Edits to a minibinder against LptE

A methionine flanked by arginines marks the helical side of this site, with a β-strand lying alongside. The target was the LPS-assembly lipoprotein LptE from Alteromonadaceae, possibly one domain of it, and the binder had 82 residues. All structures and changes in binding described here were computed, and none was checked by measurement.

Target sequence: MKAILLLLMLALNGCGFKLRSAQVLPEGFSQIYVMAGQDYSPLKRTLQEYLTLYQIPFVLSEPTQMQEQTIAIYLQPDSLDRRLLSLFSTGQVAEYELVLTIRFQVIFPGKEAQSFEFDVTREYQDDPDAILAKSRELDLVLSELRRQAVDRLVRMLPSIENQTS

Starting binder: SLMEEIKREAERALREELRRLDLQIVGVVRDDDRRVVVYLYDERTDEQEVMPKDNRRRLGRASIPEIIRALRRFLREIRRRR

The predicted pose of the binder on its target:
């Protein structure tokens, strides 16, 4: 009796939330809950914008109980570093690499949190003639890096779930 | 944690190979059977690689050096496919 009821509950949740894009959640999971360790999180905002764009269902507040169809993602604060990439023969820096490090946990119902960390990078040259535009350029690059990061994160989810078998 | 230690040690030991292949180790986890699984990201194809590919070949009670040796073999197999 209880096993049959559980199967019916799973079947009811699978029809309305299937993904229509290359971004495929495993069958039986129909929504994402995004958490961040900070009140202000540009990464969380970027991820939620991504989910909206690709019509991937997500919830805005913590469910009162963990639902079997919900994948929880906990985002830690990202960090930005610069890495020297090349020098001129004079020893002056020619190119920098911006390195955005993303740290997060993925939590499937009834399973321990799994931790992941990766870098997304972009090269740039420091242009002293564009000092006034430098802050705006950095903001654009960070926005682009965050979009790359959330795309990679979402595309990883099917692979991560598959390994629990 | 042990999983983070394995990731750091593998990144150190395999830095040249990972850089040459444009791969990143993105996570090391232990599954429900206490087997070690390593996730890699392939920057060239924008796809993931998972070691081991075959669930029957998972690394059960492997030491860190054993995991790194298995990873090195896995990276060589990726290199041959390209």
């Amino acid at each position: 009796m209880k096993a049959i009821l559980l199967l019916l509950m799973l079947a009811l949740n699978g029809c309305g939330f299937k993904l229509r894009s290359a971004q495929v959640l495993p069958e039986g999971f129909s929504q994402i809950y995004v958490m961040a360790g900070q009140d202000y999180s540009p990464l969380k905002r970027t991820l939620q914008e991504y989910l909206t764009l690709y019509q991937i269902p997500f919830v805005l507040s913590e469910p009162t109980q963990m639902q079997e169809q919900t994948i929880a993602i906990y985002l830690q604060p990202d960090s930005l570093d610069r890495r020297l990439l090349s020098l001129f023969s004079t020893g002056q820096v020619a190119e920098y690499e911006l390195v955005l490090t993303i740290r997060f946990q993925v939590i499937f119902p009834g399973k321990e949190a799994q931790s992941f960390e990766f870098d997304v990078t972009r090269e740039y040259q420091d242009d002293p003639d564009a000092i006034l535009a430098k802050s705006r350029e950095l903001d654009l690059v960070l926005s682009e890096l965050r979009r790359q990061a959330v795309d990679r994160l979402v595309r990883m989810l099917p692979s991560i779930e598959n390994q629990t078998s | 944690s042990l999983m983070e230690e394995i990731k750091r040690e593998a990144e150190r030991a395999l830095r040249e190979e990972l850089r040459r292949l444009d791969l990143q180790i993105v996570g090391v986890v232990r599954d429900d059977d206490r087997r070690v699984v390593v996730y890699l990201y392939d920057e060239r194809t924008d796809e993931q690689e998972v070691m081991p590919k075959d669930n029957r070949r998972r690394l059960g009670r492997a030491s860190i050096p054993e995991i790194i040796r298995a990873l090195r073999r896995f990276l060589r197999e990726i290199r041959r496919r390209r």

At the outset, the binder's first strand ran along the target's strand from Q114 to D119, while its second and third strands faced the target helix carrying R152, R155 and M156. Each mutant was made from the best design so far, the incumbent, and compared with it.

Relative to the starting design, I25F seemed to disfavor the predicted complex. The binder's I25, in the first strand, had only grazed the target's E117, and the mutant could not be placed reliably on the target. So faint a contact hardly explains the loss.

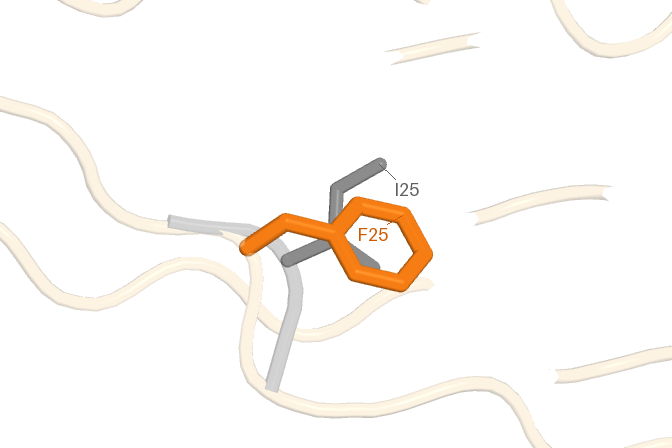
I25F, with no target residue near enough to draw; close-ups show the old side chain in gray, the new in orange and target residues in blue. Throughout, dashed lines are the polar contacts of just the one model drawn; the text follows the consensus of the predictions, so the two can differ.

When D46E was introduced, predicted binding declined steeply. In the binder's third strand, D46 had made a salt bridge and a backbone hydrogen bond with the target's R155, while lying near the like-charged D151. The mutant had no dependable pose. Glutamate keeps the charge but reaches farther, so the carboxylate's exact placement probably mattered.

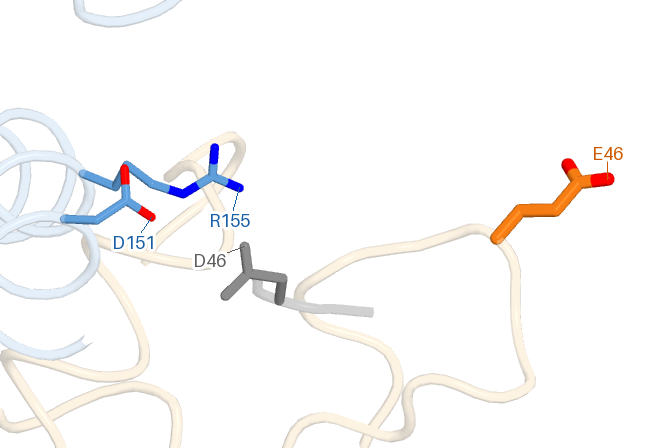
D46E laid onto the incumbent's pose, with target D151 and R155.

Y41E was a large predicted setback. The binder's Y41, in the second strand, had rested against the target's R152, and without it no convincing complex emerged. Glutamate could in principle pair with arginine, but apparently that was no substitute for the ring's flat surface.

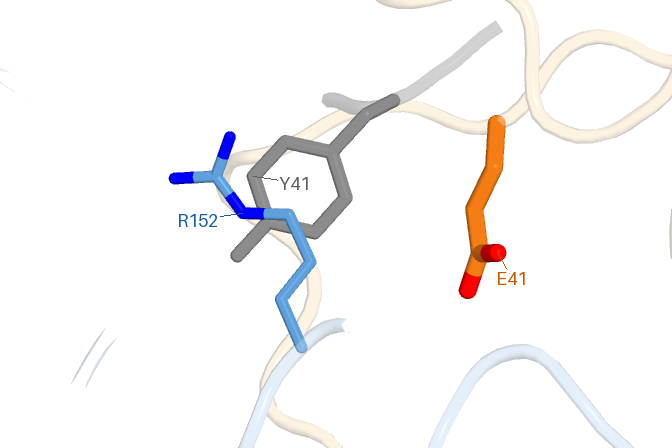
Y41E laid onto the incumbent's pose, with target R152.

The V29P form was expected to grip the target much less tightly. The binder's V29 had leaned on the target's Q114, and the mutant's placement was uncertain. Proline lacks an amide hydrogen and restricts the backbone, so it may have distorted the first strand.

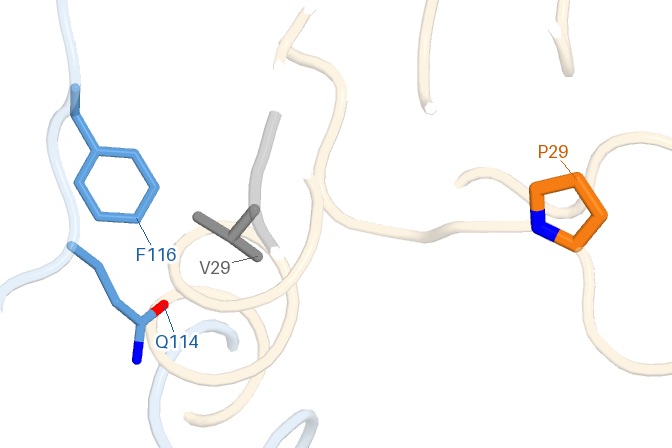
V29P laid onto the incumbent's pose, with target Q114 and F116.

G27Y was predicted to weaken binding greatly. The binder's G27, also in the first strand, had just brushed the target's S115 and F116. The tyrosine version found no settled position, plausibly because there was no room for a ring where the strands approached each other.

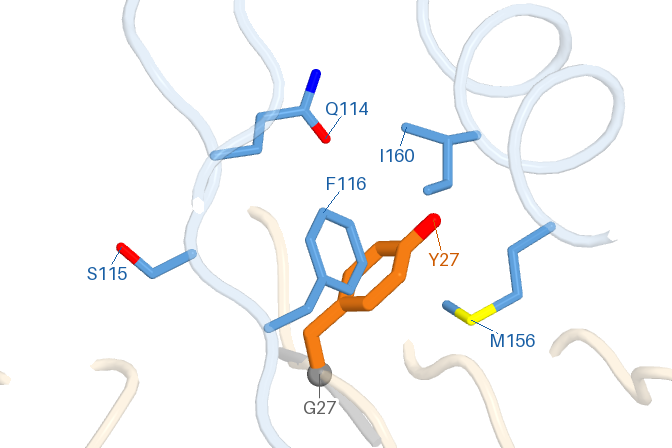
G27Y laid onto the incumbent's pose, with target Q114, S115, F116, M156 and I160.

In the Q24N mutant, modelled recognition of the target was far poorer. The binder's Q24 had lain against the target's D119 and hydrogen-bonded to its backbone. No trustworthy pose remained. Asparagine offers the same amide on a shorter arm, which may have fallen short.

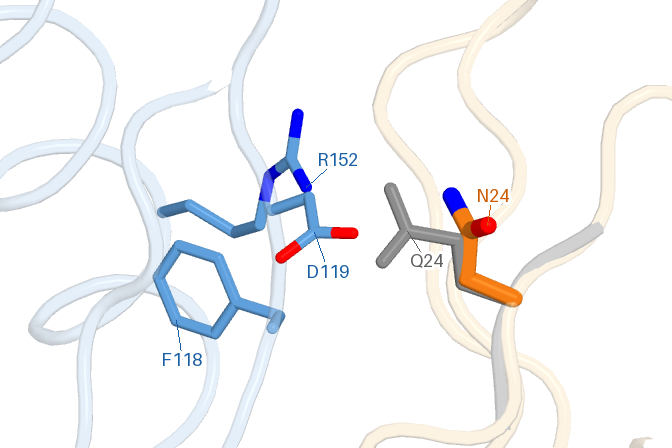
Q24N laid onto the incumbent's pose, with target F118, D119 and R152.

D32L appeared to make the computed complex less favorable. The binder's D32, farther along the first strand, had formed a salt bridge with the target's K111. Leucine cannot pair with a charge, which may be why the mutant was not docked with any certainty.

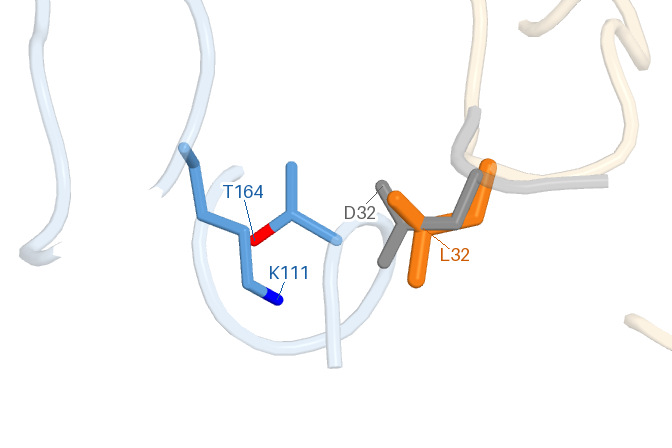
D32L, with target K111 and T164.

With Q48E, predicted binding fell sharply. The binder's Q48, in the third strand, had hydrogen-bonded to the backbone of the target's R155 and touched M156. The mutant lacked a credible pose. Glutamate has nearly the same shape but cannot donate a hydrogen bond, a likely handicap here.

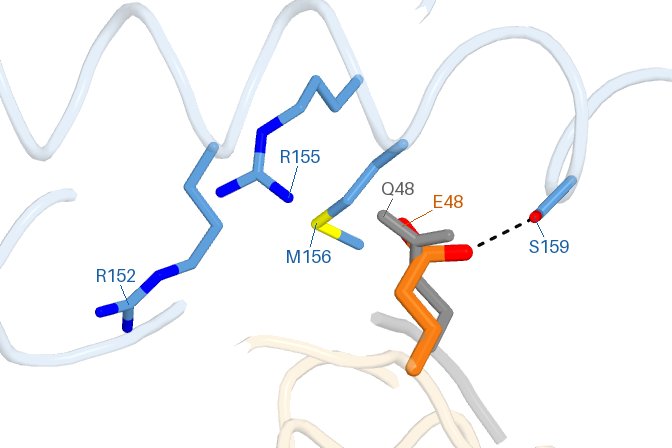
Q48E, with target R152, R155, M156 and S159.

Y41W was a large predicted improvement. Where the binder's tyrosine had met only the target's R152, tryptophan spread across R152, R155 and M156. The broader ring presumably suited a surface built from long arginine side chains and methionine. Nearby, the binder's E43 gained a salt bridge to R152, and its Q48 left M156 and gained a hydrogen bond to the target's S159. This mutant became the incumbent.

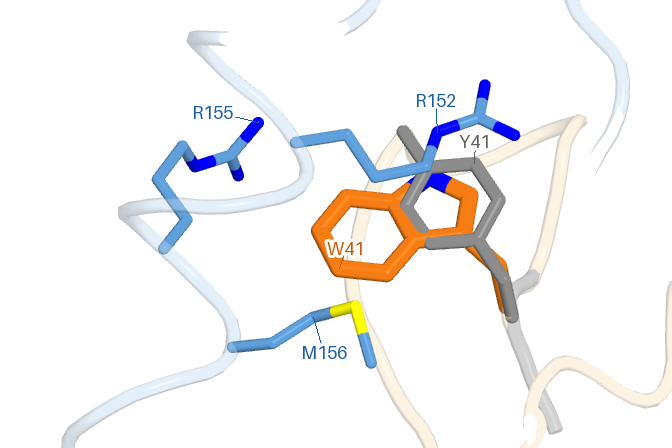
Y41W, with target R152, R155 and M156.

The R30Y form was modelled as holding the target about as tightly as the incumbent. Neither arginine nor tyrosine at this first-strand position made a lasting target contact, although the binder's Q48 returned to the target's M156. The edit was not kept.

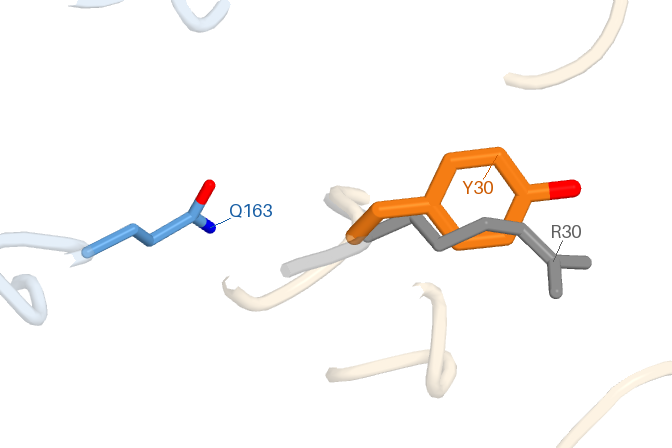
R30Y, with target Q163.

W41Q was computed to weaken binding severely. It removed the binder's ring from the target's R152, R155 and M156, and left no reliable pose. Like glutamate earlier, glutamine was probably too narrow and polar to cover that patch.

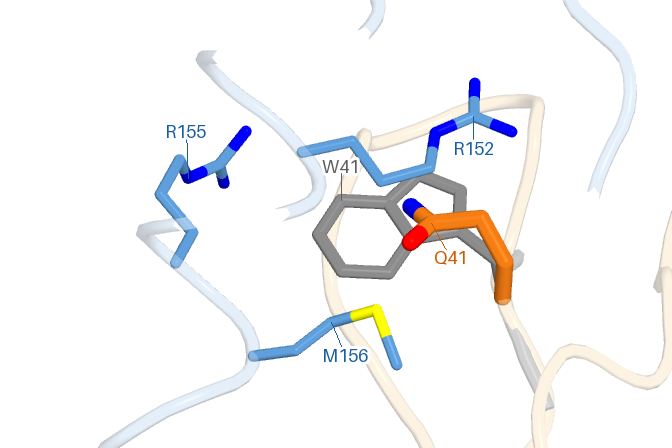
W41Q laid onto the incumbent's pose, with target R152, R155 and M156.

In the E43G mutant, predicted recognition was much poorer than in the incumbent. The binder's E43, in the loop after the second strand, had paired with the target's R152, and the mutant could not be positioned with confidence. Glycine removed that charge and may also have loosened the loop.

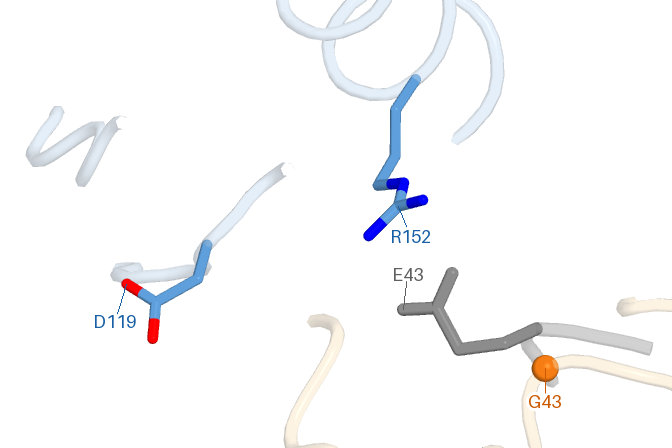
E43G laid onto the incumbent's pose, with target D119 and R152.

Against the incumbent, W41D seemed to disfavor the modelled complex strongly. The binder again lost its cover over the target's R152, R155 and M156, and no clear arrangement replaced it. Together with the glutamate mutant, this suggested that the position needed aromatic surface more than negative charge, despite the arginines.

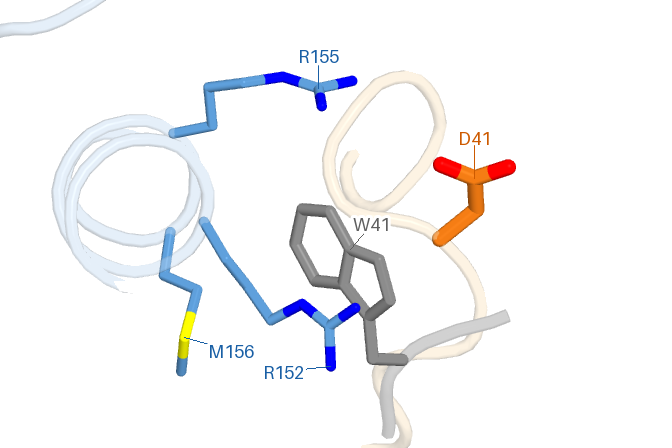
W41D laid onto the incumbent's pose, with target R152, R155 and M156.

When Q48F was introduced, predicted binding dropped heavily. The binder's glutamine had hydrogen-bonded to the target's S159, whereas phenylalanine sat against M156 and S159. The pose shifted, and the bridge from binder E43 to target R152 was lost. The ring's bulk may have displaced the binder, and like glutamate it lacked a side-chain hydrogen-bond donor.

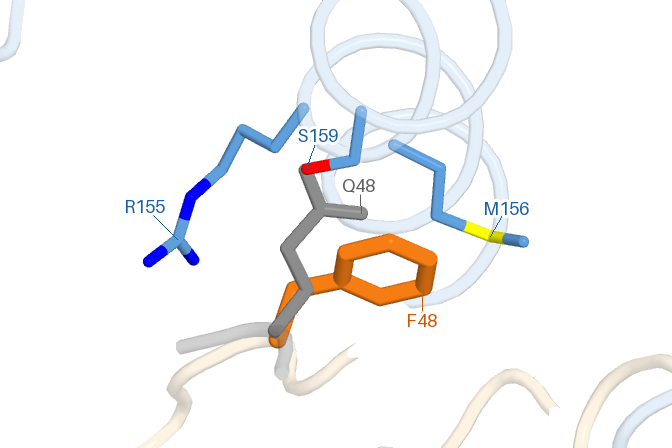
Q48F, with target R155, M156 and S159.

V26H amounted to a major predicted setback. The binder's V26 had joined its backbone to that of the target's E117 by hydrogen bonding, with its side chain nestled against F118 and M156. The mutant had no well-defined pose. Histidine is larger and more polar, and probably fitted this greasy spot badly.

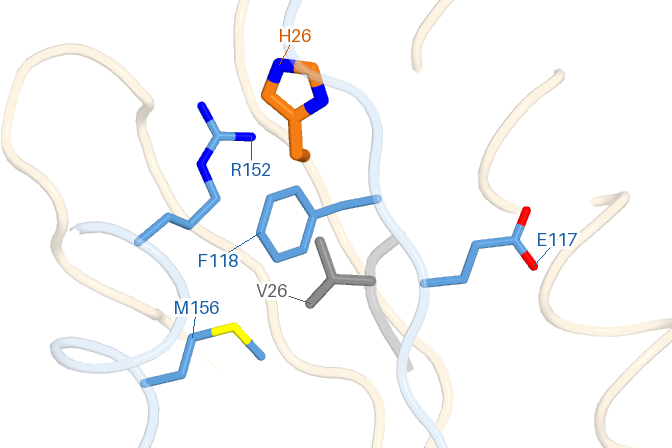
V26H laid onto the incumbent's pose, with target E117, F118, R152 and M156.

The E47P form was expected to hold the target far more weakly. The binder's E47 had no persistent target contact, yet the mutant yielded no dependable complex. Proline may have bent the third strand between D46 and Q48, both of which did reach the target.

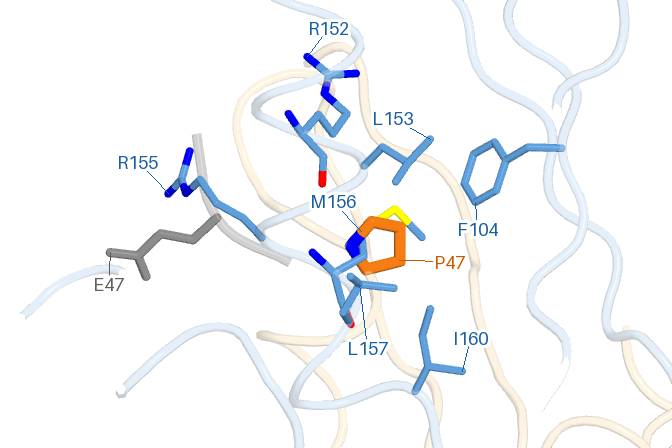
E47P laid onto the incumbent's pose, with target residues including R152, R155 and M156.

R56L was predicted to strengthen binding. Neither arginine nor leucine at this binder loop position touched the target consistently, so the contacts do not explain the gain. An effect on the binder's own fold is possible. This mutant became the incumbent.

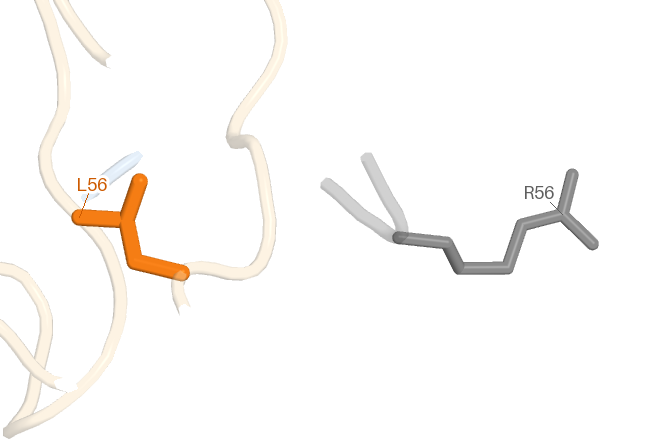
R56L, with the previous binder laid onto the new pose and no target residue near enough to draw.

In the E43K mutant, computed recognition was far poorer. The binder's glutamate had bridged to the target's R152, while lysine made no stable target contact and would be expected to repel arginine. Since glycine had also fared badly, the acidic side chain itself probably mattered.

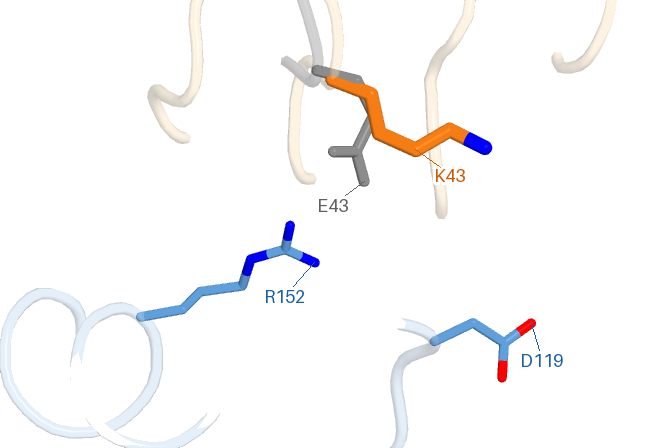
E43K, with target D119 and R152.

The best design overall carried Y41W and R56L. It was predicted to bind far better than the starting binder, with a confidently modelled interface.

Final binder: SLMEEIKREAERALREELRRLDLQIVGVVRDDDRRVVVYLWDERTDEQEVMPKDNLRRLGRASIPEIIRALRRFLREIRRRR

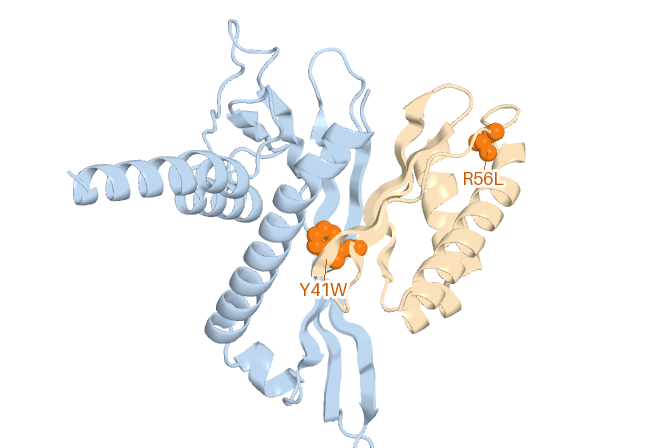
The final complex, with the target in pale blue, the binder in pale orange and the side chains changed from the start as orange spheres.

Against this target, the predictions favored a binder that paired with the strand at E117 and covered the neighboring helix. On the strand side, they favored a compact hydrophobic V26 against the target's F118 and M156, a tiny G27, and a Q24 long enough to reach the backbone of D119. In the final model, the binder's K7 and R8 also met the target's E117, V29 touched Q114 and F116, Y39 lay against F116, I160 and Q163, and V37 and V50 met Q163. Of those binder positions, only 29 was tested.

On the helix side, the predictions favored a broad aromatic at binder position 41, tryptophan above tyrosine, over the target's R152, R155 and M156. Beside it they favored acidic side chains, E43 for R152 and the shorter D46 for R155. Glutamine at 48 and aspartate at 32 beat their replacements, though neither was among the final model's contacts, and leucine was preferred at 56 for unclear reasons. The predictions argued against proline in the binder's strands, larger rings at 25 to 27 or at 48, small polar or acidic residues at 41, and removing or reversing the charge at 43.